Side-chain swaps in a nanobody against an antibiotic biosynthesis monooxygenase

The target is an antibiotic biosynthesis monooxygenase from Bacillota, or possibly one domain of that protein. The site addressed by the binder, a nanobody, combines a helical surface with a neighboring strand.

Target sequence: MIKVVAKAKLKPGIAVEDYLVQARELVAETRKEEGCITYALHQDINDPSVVTMLEEWVDEEALNRHGQAEHVKRIVPGLKELRESSEINIYKEVE

Starting nanobody: QVQLQESGGGLVQAGGSLRLSCTTSGFTHLFYIDSWFRQAPGEEREFVGAIDSLYDDTDYADSVKGRFTISRDNAKNTFYLQMNSLKTEDTAVYYCAKALTLGLNLRPEDADYWGQGTQVTVSS

The two are predicted to dock like this:
């Protein structure tokens, strides 16, 4: 199992709802993918311009297929334009 | 037993274009930051640009933005640096690198694996 923390800081002046509308479609489509265990959008409780996708995937191959999926290629470019910065951390459980 | 090897360096006139390749082998995980650095004589090694392996998200040094592009071909285990509108200031040894941990704003100490370097010389 692979866990992903995908954090984004939105550009100053961006209406957070404009980001959330597009991100919710990404969530809905991603949850249909084979090997997607969890895919859920979160907002920082202290900074509403910080949004984070918390993800779980069965393995690296499932996550790799996700990165190449039609809905990712269609939606993510628009989301990237609204971000000031992003950071993605990918984890495996330590035994 | 991991390997990175640069190729495609050489002499090119200012305003010209050149494409560098980094061929990799022995890497077992799918997710890396693939990056390029360069070093001019007497200078410290500097970041040129990086791409993540998941979303193809990129970052570039300000001095090369709009002129240089990183891309990947996973089937060939190769990533590339396309250099357009080259300037004499771009003359350097170019190194490809991989980082196991995350963030596109890489310093040389953040890279885990290095190639041997390839010389790029831009003449006026």
């Amino acid at each position: 199992m692979i866990k992903v923390v995908a954090k984004a800081k939105l550009k100053p002046g961006i209406a957070v709802e404009d980001y959330l509308v597009q991100a919710r479609e990404l969530v809905a489509e991603t949850r249909k993918e084979e090997g997607c265990i969890t895919y859920a959008l979160h907002q920082d409780i202290n900074d509403p311009s910080v949004v984070t996708m918390l993800e779980e995937w069965v393995d690296e191959e499932a996550l790799n297929r996700h990165g190449q999926a039609e809905h990712v290629k269609r939606i993510v470019p628009g989301l990237k334009e609204l971000r000031e910065s992003s950071e993605i951390n990918i984890y495996k459980e330590v035994e | 037993q991991v390997q990175l090897q640069e190729s495609g360096g050489g002499l090119v006139q200012a305003g010209g274009s050149l494409r560098l390749s980094c061929t990799t082998s022995g890497f077992t995980h799918l997710f890396y930051i693939d990056s390029w650095f360069r070093q001019a004589p007497g200078e410290e090694r500097e970041f040129v640009g990086a791409i993540d392996s998941l979303y193809d998200d990129t970052d570039y040094a300000d001095s090369v933005k709009g002129r240089f592009t990183i891309s990947r071909d996973n089937a060939k285990n190769t990533f590339y640096l396309q250099m357009n509108s080259l300037k004499t200031e771009d003359t350097a040894v170019y190194y490809c690198a991989k980082a196991l941990t995350l963030g596109l704003n890489l310093r040389p100490e953040d890279a885990d694996y290095w190639g041997q370097g390839t010389q790029v010389t831009v003449s006026s």

Residues are numbered sequentially along each chain, without an antibody numbering scheme. At the start, the binder's Leu30 and Phe31 in CDR1 lie against the target's Glu60 and Asn64, with Phe31 also reaching Leu63 and Ile90. In CDR2, Leu54 meets target Leu63, Tyr55 covers target Gly67, Val72 and Ile88, and Asp57 pairs with target Lys80. Leu102 in CDR3 rests on target Ile88.

All structures and outcomes here are computed predictions, untested by experiment. Each design is compared with the parent sequence, meaning the best one up to that point.

1. F31P, in CDR1, is expected to hurt. The parent's phenylalanine touches target Glu60, Leu63, Asn64 and Ile90, spanning helix and strand, whereas the proline design has no reliable placement on the target. Proline offers much less nonpolar surface and also restricts the backbone, so either lost packing or a distorted loop could be responsible. Phe31 stays.

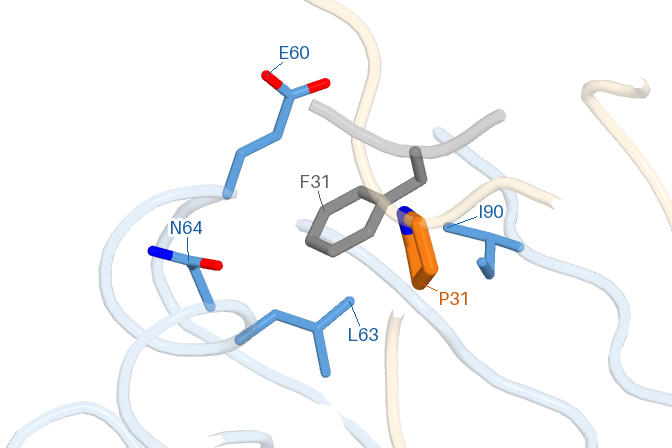
F31P with target Glu60, Leu63, Asn64 and Ile90; in the close-ups, the old side chain is gray, the new one orange and the target's residues blue. Dashes in these pictures mark polar contacts in a single prediction; the text counts only contacts that most of the models share.

2. F31N is also expected to hurt. Asparagine leaves the backbone freer than proline does, yet again no dependable complex emerges. The feature the two swaps share is loss of the ring, which suggests that the target's Leu63 and Ile90 need a sizable nonpolar partner and that a short amide cannot serve. The parent sequence is unchanged.

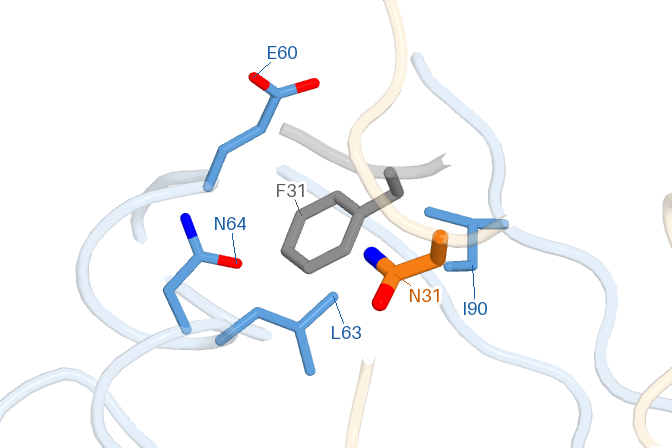
F31N beside the target's Glu60, Leu63, Asn64 and Ile90.

3. G103R, in CDR3, is expected to help greatly. Neither the glycine nor the arginine holds a steady contact with the target in this comparison, so direct contacts do not explain the gain. Elsewhere, binder Leu102 gains packing against target Ile90, and the backbone of binder Leu30 loses a hydrogen bond to target Glu60. Replacing a flexible glycine may steady the loop, and a positive charge may suit this glutamate-rich surface. G103R is carried forward.

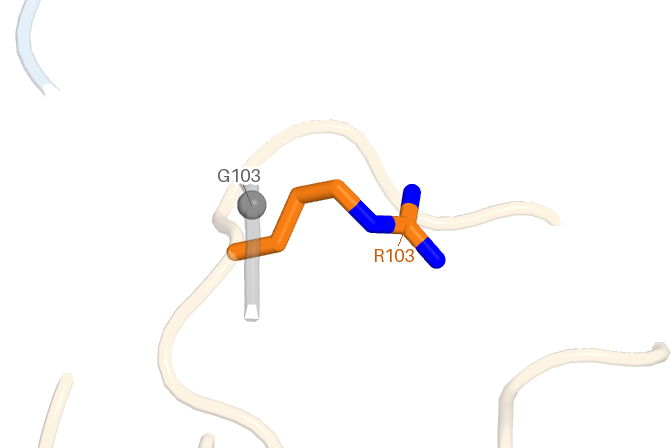
G103R, with no target residue near enough to be drawn.

4. The CDR2 swap L54F is expected to hurt. Leucine rests on target Leu63; phenylalanine keeps that contact and adds target Gly67, but the binder's adjacent Tyr55 loses a contact it has in the parent with target His66. The rigid ring may crowd the loop where it meets the helix. Touching more of the target does not guarantee a better fit, and Leu54 is retained.

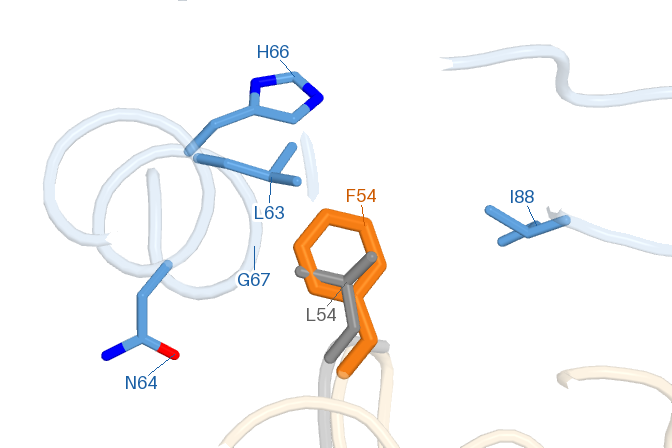
L54F among target Leu63, Asn64, His66, Gly67 and Ile88.

5. T101P, in CDR3, is expected to make little difference. Threonine has no persistent partner in this parent, and proline only grazes target Glu87, Ile88 and Asn89. Hydrogen bonds appear from binder His29 and the Leu30 backbone to target Glu60, and from the binder's Leu54 backbone to target Gln68, while binder Leu102 slips off target Ile90. These rearrangements bring no net benefit, so the swap is not kept.

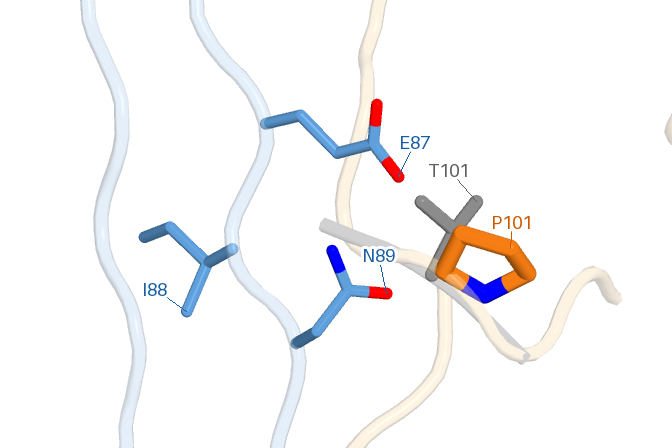
T101P with target Glu87, Ile88 and Asn89, the old binder laid onto the new pose.

6. F31Q is expected to hurt badly. The parent's ring still lies against target Glu60, Leu63, Asn64 and Ile90, while the glutamine design cannot be positioned with confidence. Glutamine reaches farther than asparagine, but its tip is still a polar amide that is costly to bury without hydrogen-bond partners. Length alone apparently cannot replace a broad hydrophobic face, and Phe31 remains.

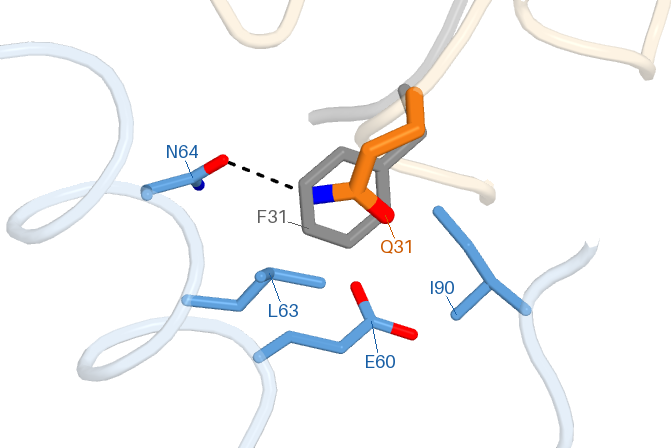
F31Q next to target Glu60, Leu63, Asn64 and Ile90.

7. For D57E, in CDR2, the expected effect is neutral. Aspartate both lies against target Lys80 and forms a salt bridge with it. Glutamate, one methylene longer, still touches that lysine but makes its salt bridge with target Arg83. Exchanging one ion pair for another plausibly leaves the balance where it is. The parent sequence keeps Asp57.

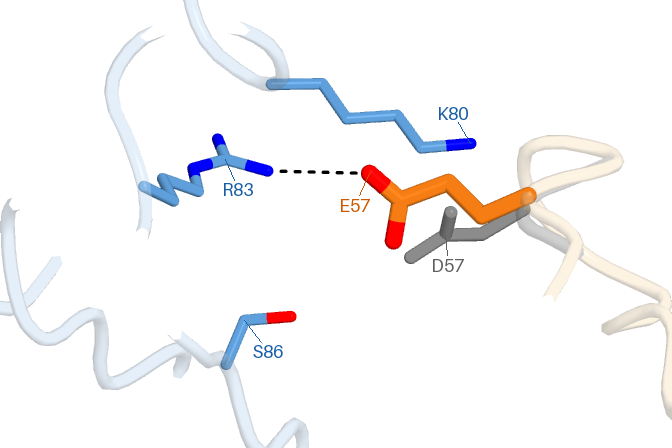
D57E with the target's Lys80, Arg83 and Ser86.

8. L30R, in CDR1, is expected to help. Arginine preserves the leucine's packing against target Glu60 and Asn64 and adds a salt bridge to Glu60. Contacts also shift in CDR2: Leu54 reaches target Gly67, both the Leu54 backbone and Asp56 hydrogen-bond to target Gln68, and Tyr55 leaves target His66. The benefit in this parent may come from the ion pair, the altered seating of CDR2, or both. The parent sequence becomes L30R+G103R.

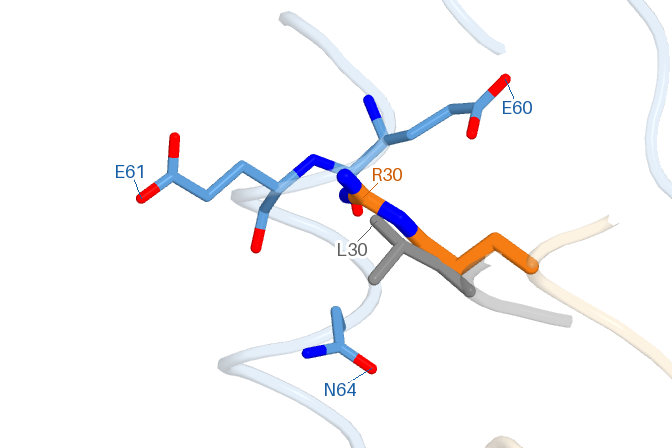
L30R beside target Glu60, Glu61 and Asn64.

9. In CDR3, L102D is expected to hurt severely. The parent's leucine now engages target Ile88 in two ways, through side-chain packing and a hydrogen bond between the two backbones. With aspartate, no convincing complex is predicted. A carboxylate gives up favorable contact with water when pressed against a nonpolar group, and the target's nearby Glu87 may repel it as well. Leu102 stays.

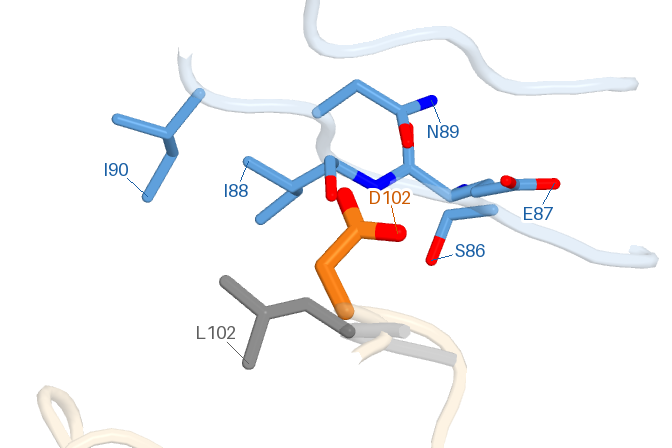
L102D laid onto the earlier design's pose, with target Ser86, Glu87, Ile88, Asn89 and Ile90.

10. L54W is expected to hurt a great deal. Leucine fits against target Leu63 and Gly67 while its backbone bonds to target Gln68, but the tryptophan design has no trustworthy placement. Taken with the milder setback from phenylalanine, this suggests limited room against the helix: the larger the ring, the poorer the result, even though all three side chains are hydrophobic. The swap is dropped.

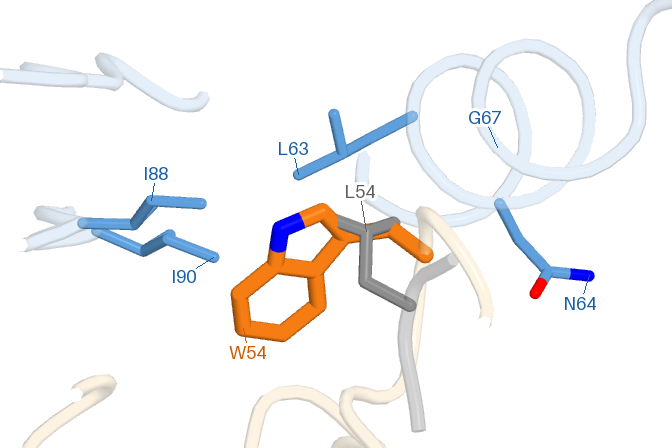
L54W among target Leu63, Asn64, Gly67, Ile88 and Ile90.

11. Y55N, in CDR2, is expected to hurt. Tyrosine stretches from Gly67 and Val72 on the target's helical surface to Ile88 on its strand. Asparagine retains only the Gly67 contact, and binder Asp56 loses its hydrogen bond to target Gln68. The smaller, polar side chain probably leaves the valine and isoleucine less well covered. Tyr55 is kept.

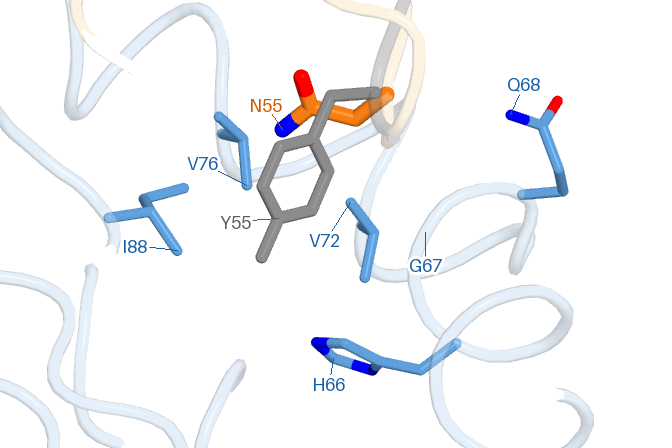
Y55N with target His66, Gly67, Gln68, Val72, Val76 and Ile88.

12. R103K is expected neither to help nor to hurt. In the current parent, binder Arg103 forms a salt bridge with target Glu87, whereas lysine simply lies against that residue. Farther along CDR3, Leu104 gains packing with target Ser85 and a backbone hydrogen bond with target Ser86, and Asn105 bonds to the backbone of target Glu84. Binder Asp57, however, loses its salt bridge to target Lys80. Either long, positive side chain seems acceptable, and Arg103 remains.

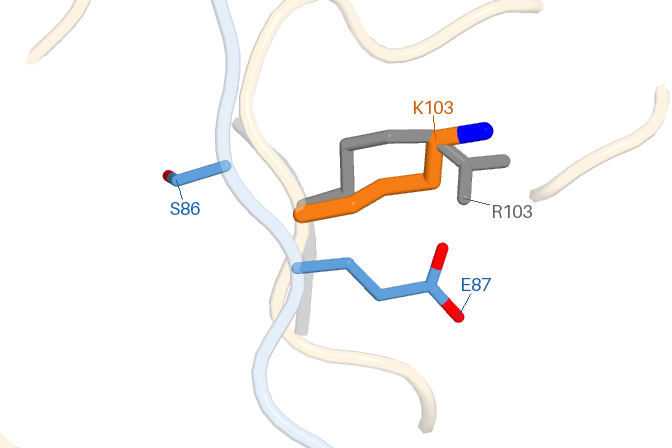
R103K beside the target's Ser86 and Glu87.

13. L102K is expected to hurt sharply. Leucine's packing and backbone hydrogen bond with target Ile88 give way to a complex too uncertain to interpret. Since lysine and aspartate both do poorly, repulsion from target Glu87 cannot be the whole explanation. More likely, this position needs a nonpolar side chain and tolerates neither charge. The parent sequence stands.

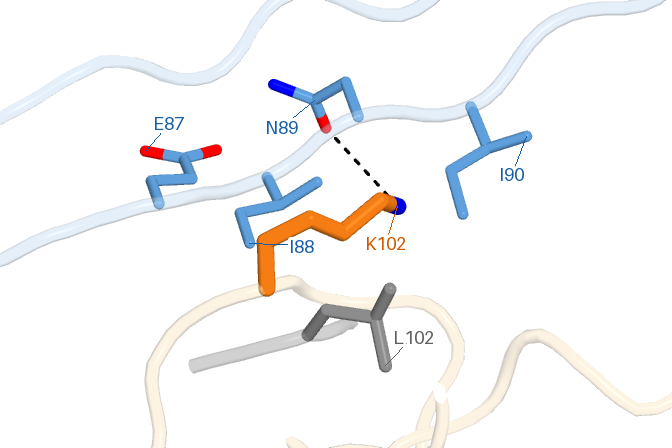
L102K with target Glu87, Ile88, Asn89 and Ile90.

14. The CDR3 swap L104S is expected to help. Leucine only brushes target Lys80. Serine pairs backbone to backbone with target Ser86 and makes a further hydrogen bond to that residue's main chain, although binder Arg103 loses its salt bridge to target Glu87. A small polar residue may let the loop settle along the strand, where backbone groups offer hydrogen bonds that a leucine side chain cannot use. The parent sequence becomes L30R+G103R+L104S.

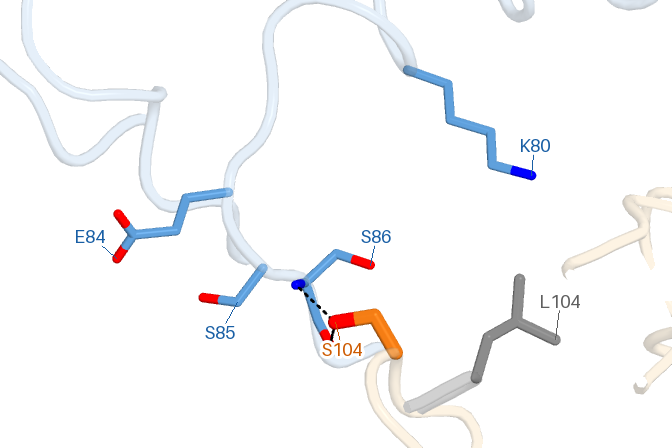
L104S near target Lys80, Glu84, Ser85 and Ser86.

15. Little change is expected from D56N, in CDR2. Aspartate and asparagine have similar shapes, and both hydrogen-bond to target Gln68, so that contact does not appear to need a negative charge. The binder's neighboring Asp57 loses its salt bridge to target Lys80 without an evident net cost. Asp56 is retained.

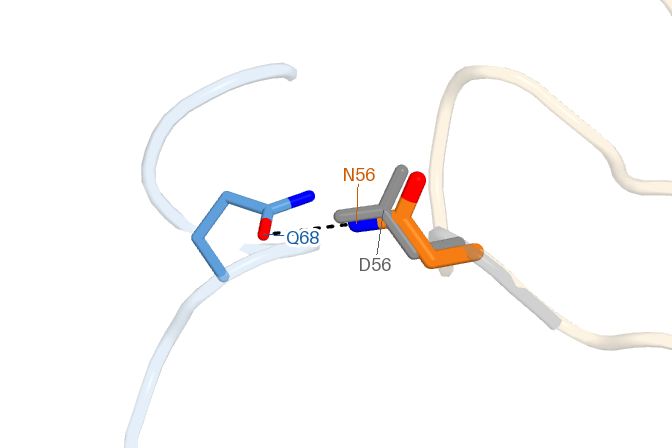
D56N beside the target's Gln68.

16. D59Q, also in CDR2, is expected to leave the design about where it is. Neither side chain stays in contact with the target, which probably explains why a change in both length and charge is tolerated. Elsewhere, binder Arg103 regains its salt bridge to target Glu87, and binder Leu102 loses its packing against target Ile88. The swap is not carried forward.

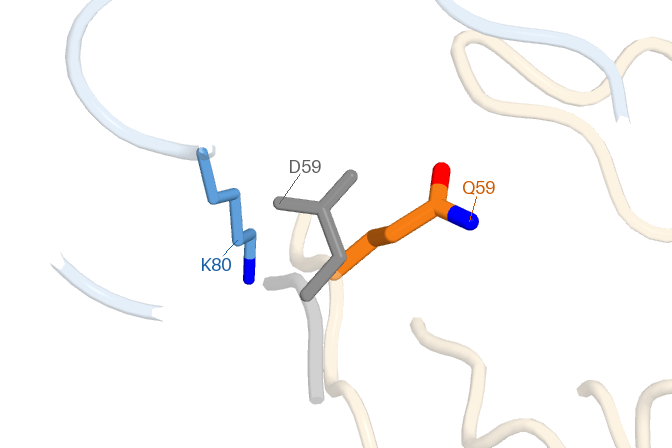
D59Q shown with target Lys80.

17. R30L, which restores the starting residue, is expected to have no appreciable effect. In this parent, arginine lies against target Glu60 and forms salt bridges with both Glu60 and Glu61; leucine keeps the packing alone. The ion pairs therefore seem dispensable here, despite the gain in design 8. One possibility is that CDR1 matters less once binder Ser104 engages the strand, since the value of a swap can depend on the rest of the sequence. Arg30 stays.

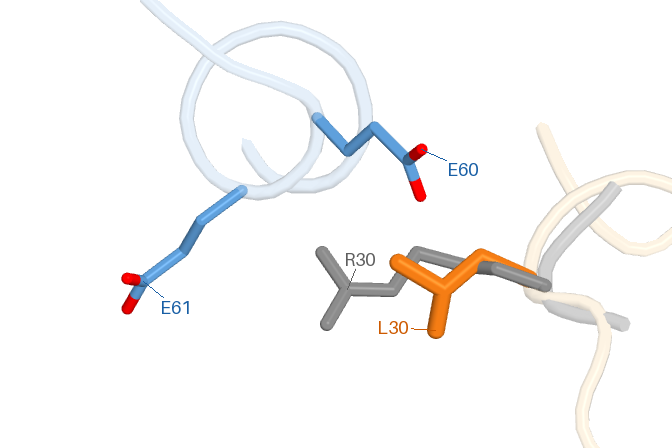
R30L next to target Glu60 and Glu61.

18. R30E is likewise expected to be neutral. Glutamate gives up the arginine's salt bridges and puts a negative charge close to target Glu60, but it also forms a hydrogen bond with target Asn64. That bond may offset the repulsion, or surrounding water may screen the charges. Positive, nonpolar and negative residues all fare similarly in this background, and the parent sequence is unchanged.

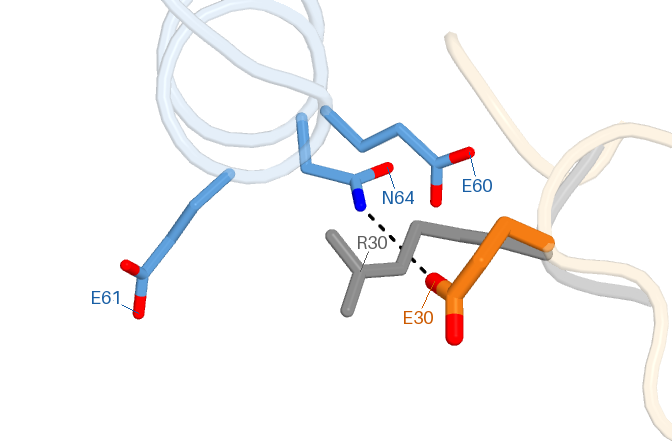
R30E with target Glu60, Glu61 and Asn64.

19. L102R is expected to hurt greatly. Arginine keeps the leucine's backbone hydrogen bond and packing with target Ile88 and also reaches target Ile90. Binder Arg103 regains its salt bridge to target Glu87, while binder Arg30 loses both packing and charge pairing with target Glu60. These contacts alone do not explain so large a setback. As with aspartate and lysine, the likely cost is placing a charged group against a hydrophobic patch. Leu102 is kept.

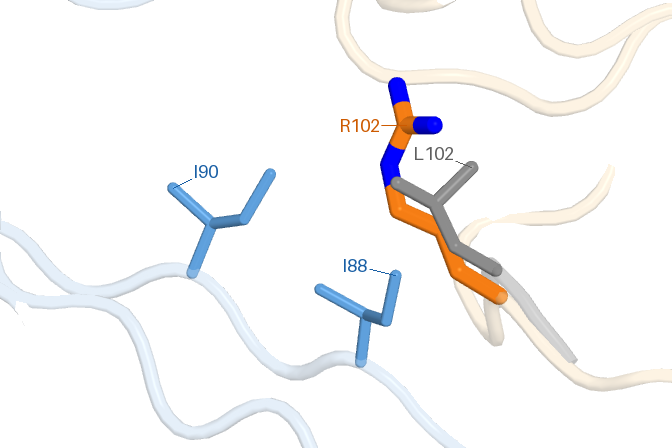
L102R beside the target's Ile88 and Ile90.

The best design overall is L30R+G103R+L104S. It is predicted to be far better than the starting nanobody, and its interface is modelled with confidence.

Final nanobody: QVQLQESGGGLVQAGGSLRLSCTTSGFTHRFYIDSWFRQAPGEEREFVGAIDSLYDDTDYADSVKGRFTISRDNAKNTFYLQMNSLKTEDTAVYYCAKALTLRSNLRPEDADYWGQGTQVTVSS

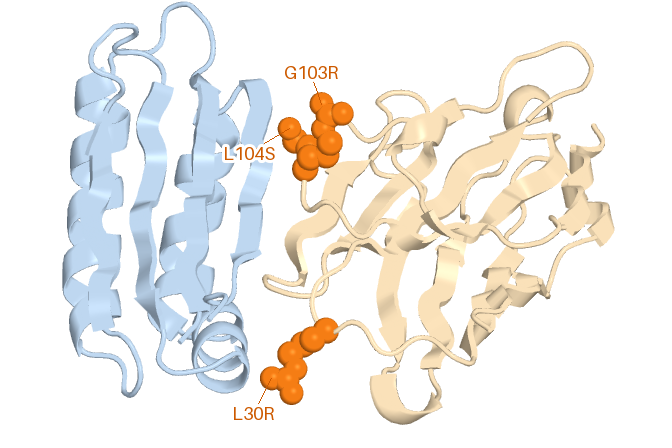
The whole final complex, with the target pale blue, the binder pale orange and the side chains that differ from the start as orange spheres.

The predictions favor a binder that covers the target's nonpolar surface at Leu63, Gly67, Val72, Ile88 and Ile90. Four binder positions do this work: an aromatic ring at 31, a modestly sized aliphatic side chain at 54, tyrosine at 55 and leucine at 102. Along the target's strand, they favor a long, positive residue over glycine at binder position 103, and a small polar serine at 104, with CDR3 hydrogen-bonding to the backbone of target Glu84, Ser86 and Ile88.

Binder positions 56, 57, 59 and 101 tolerate the swaps tried, as does position 30 in the final background, so individual salt bridges appear to count for less than the hydrophobic fit. What the predictions disfavor in the binder is proline or a polar amide at 31, a bulky ring at 54, a short polar replacement at 55, and a charge of either sign at 102.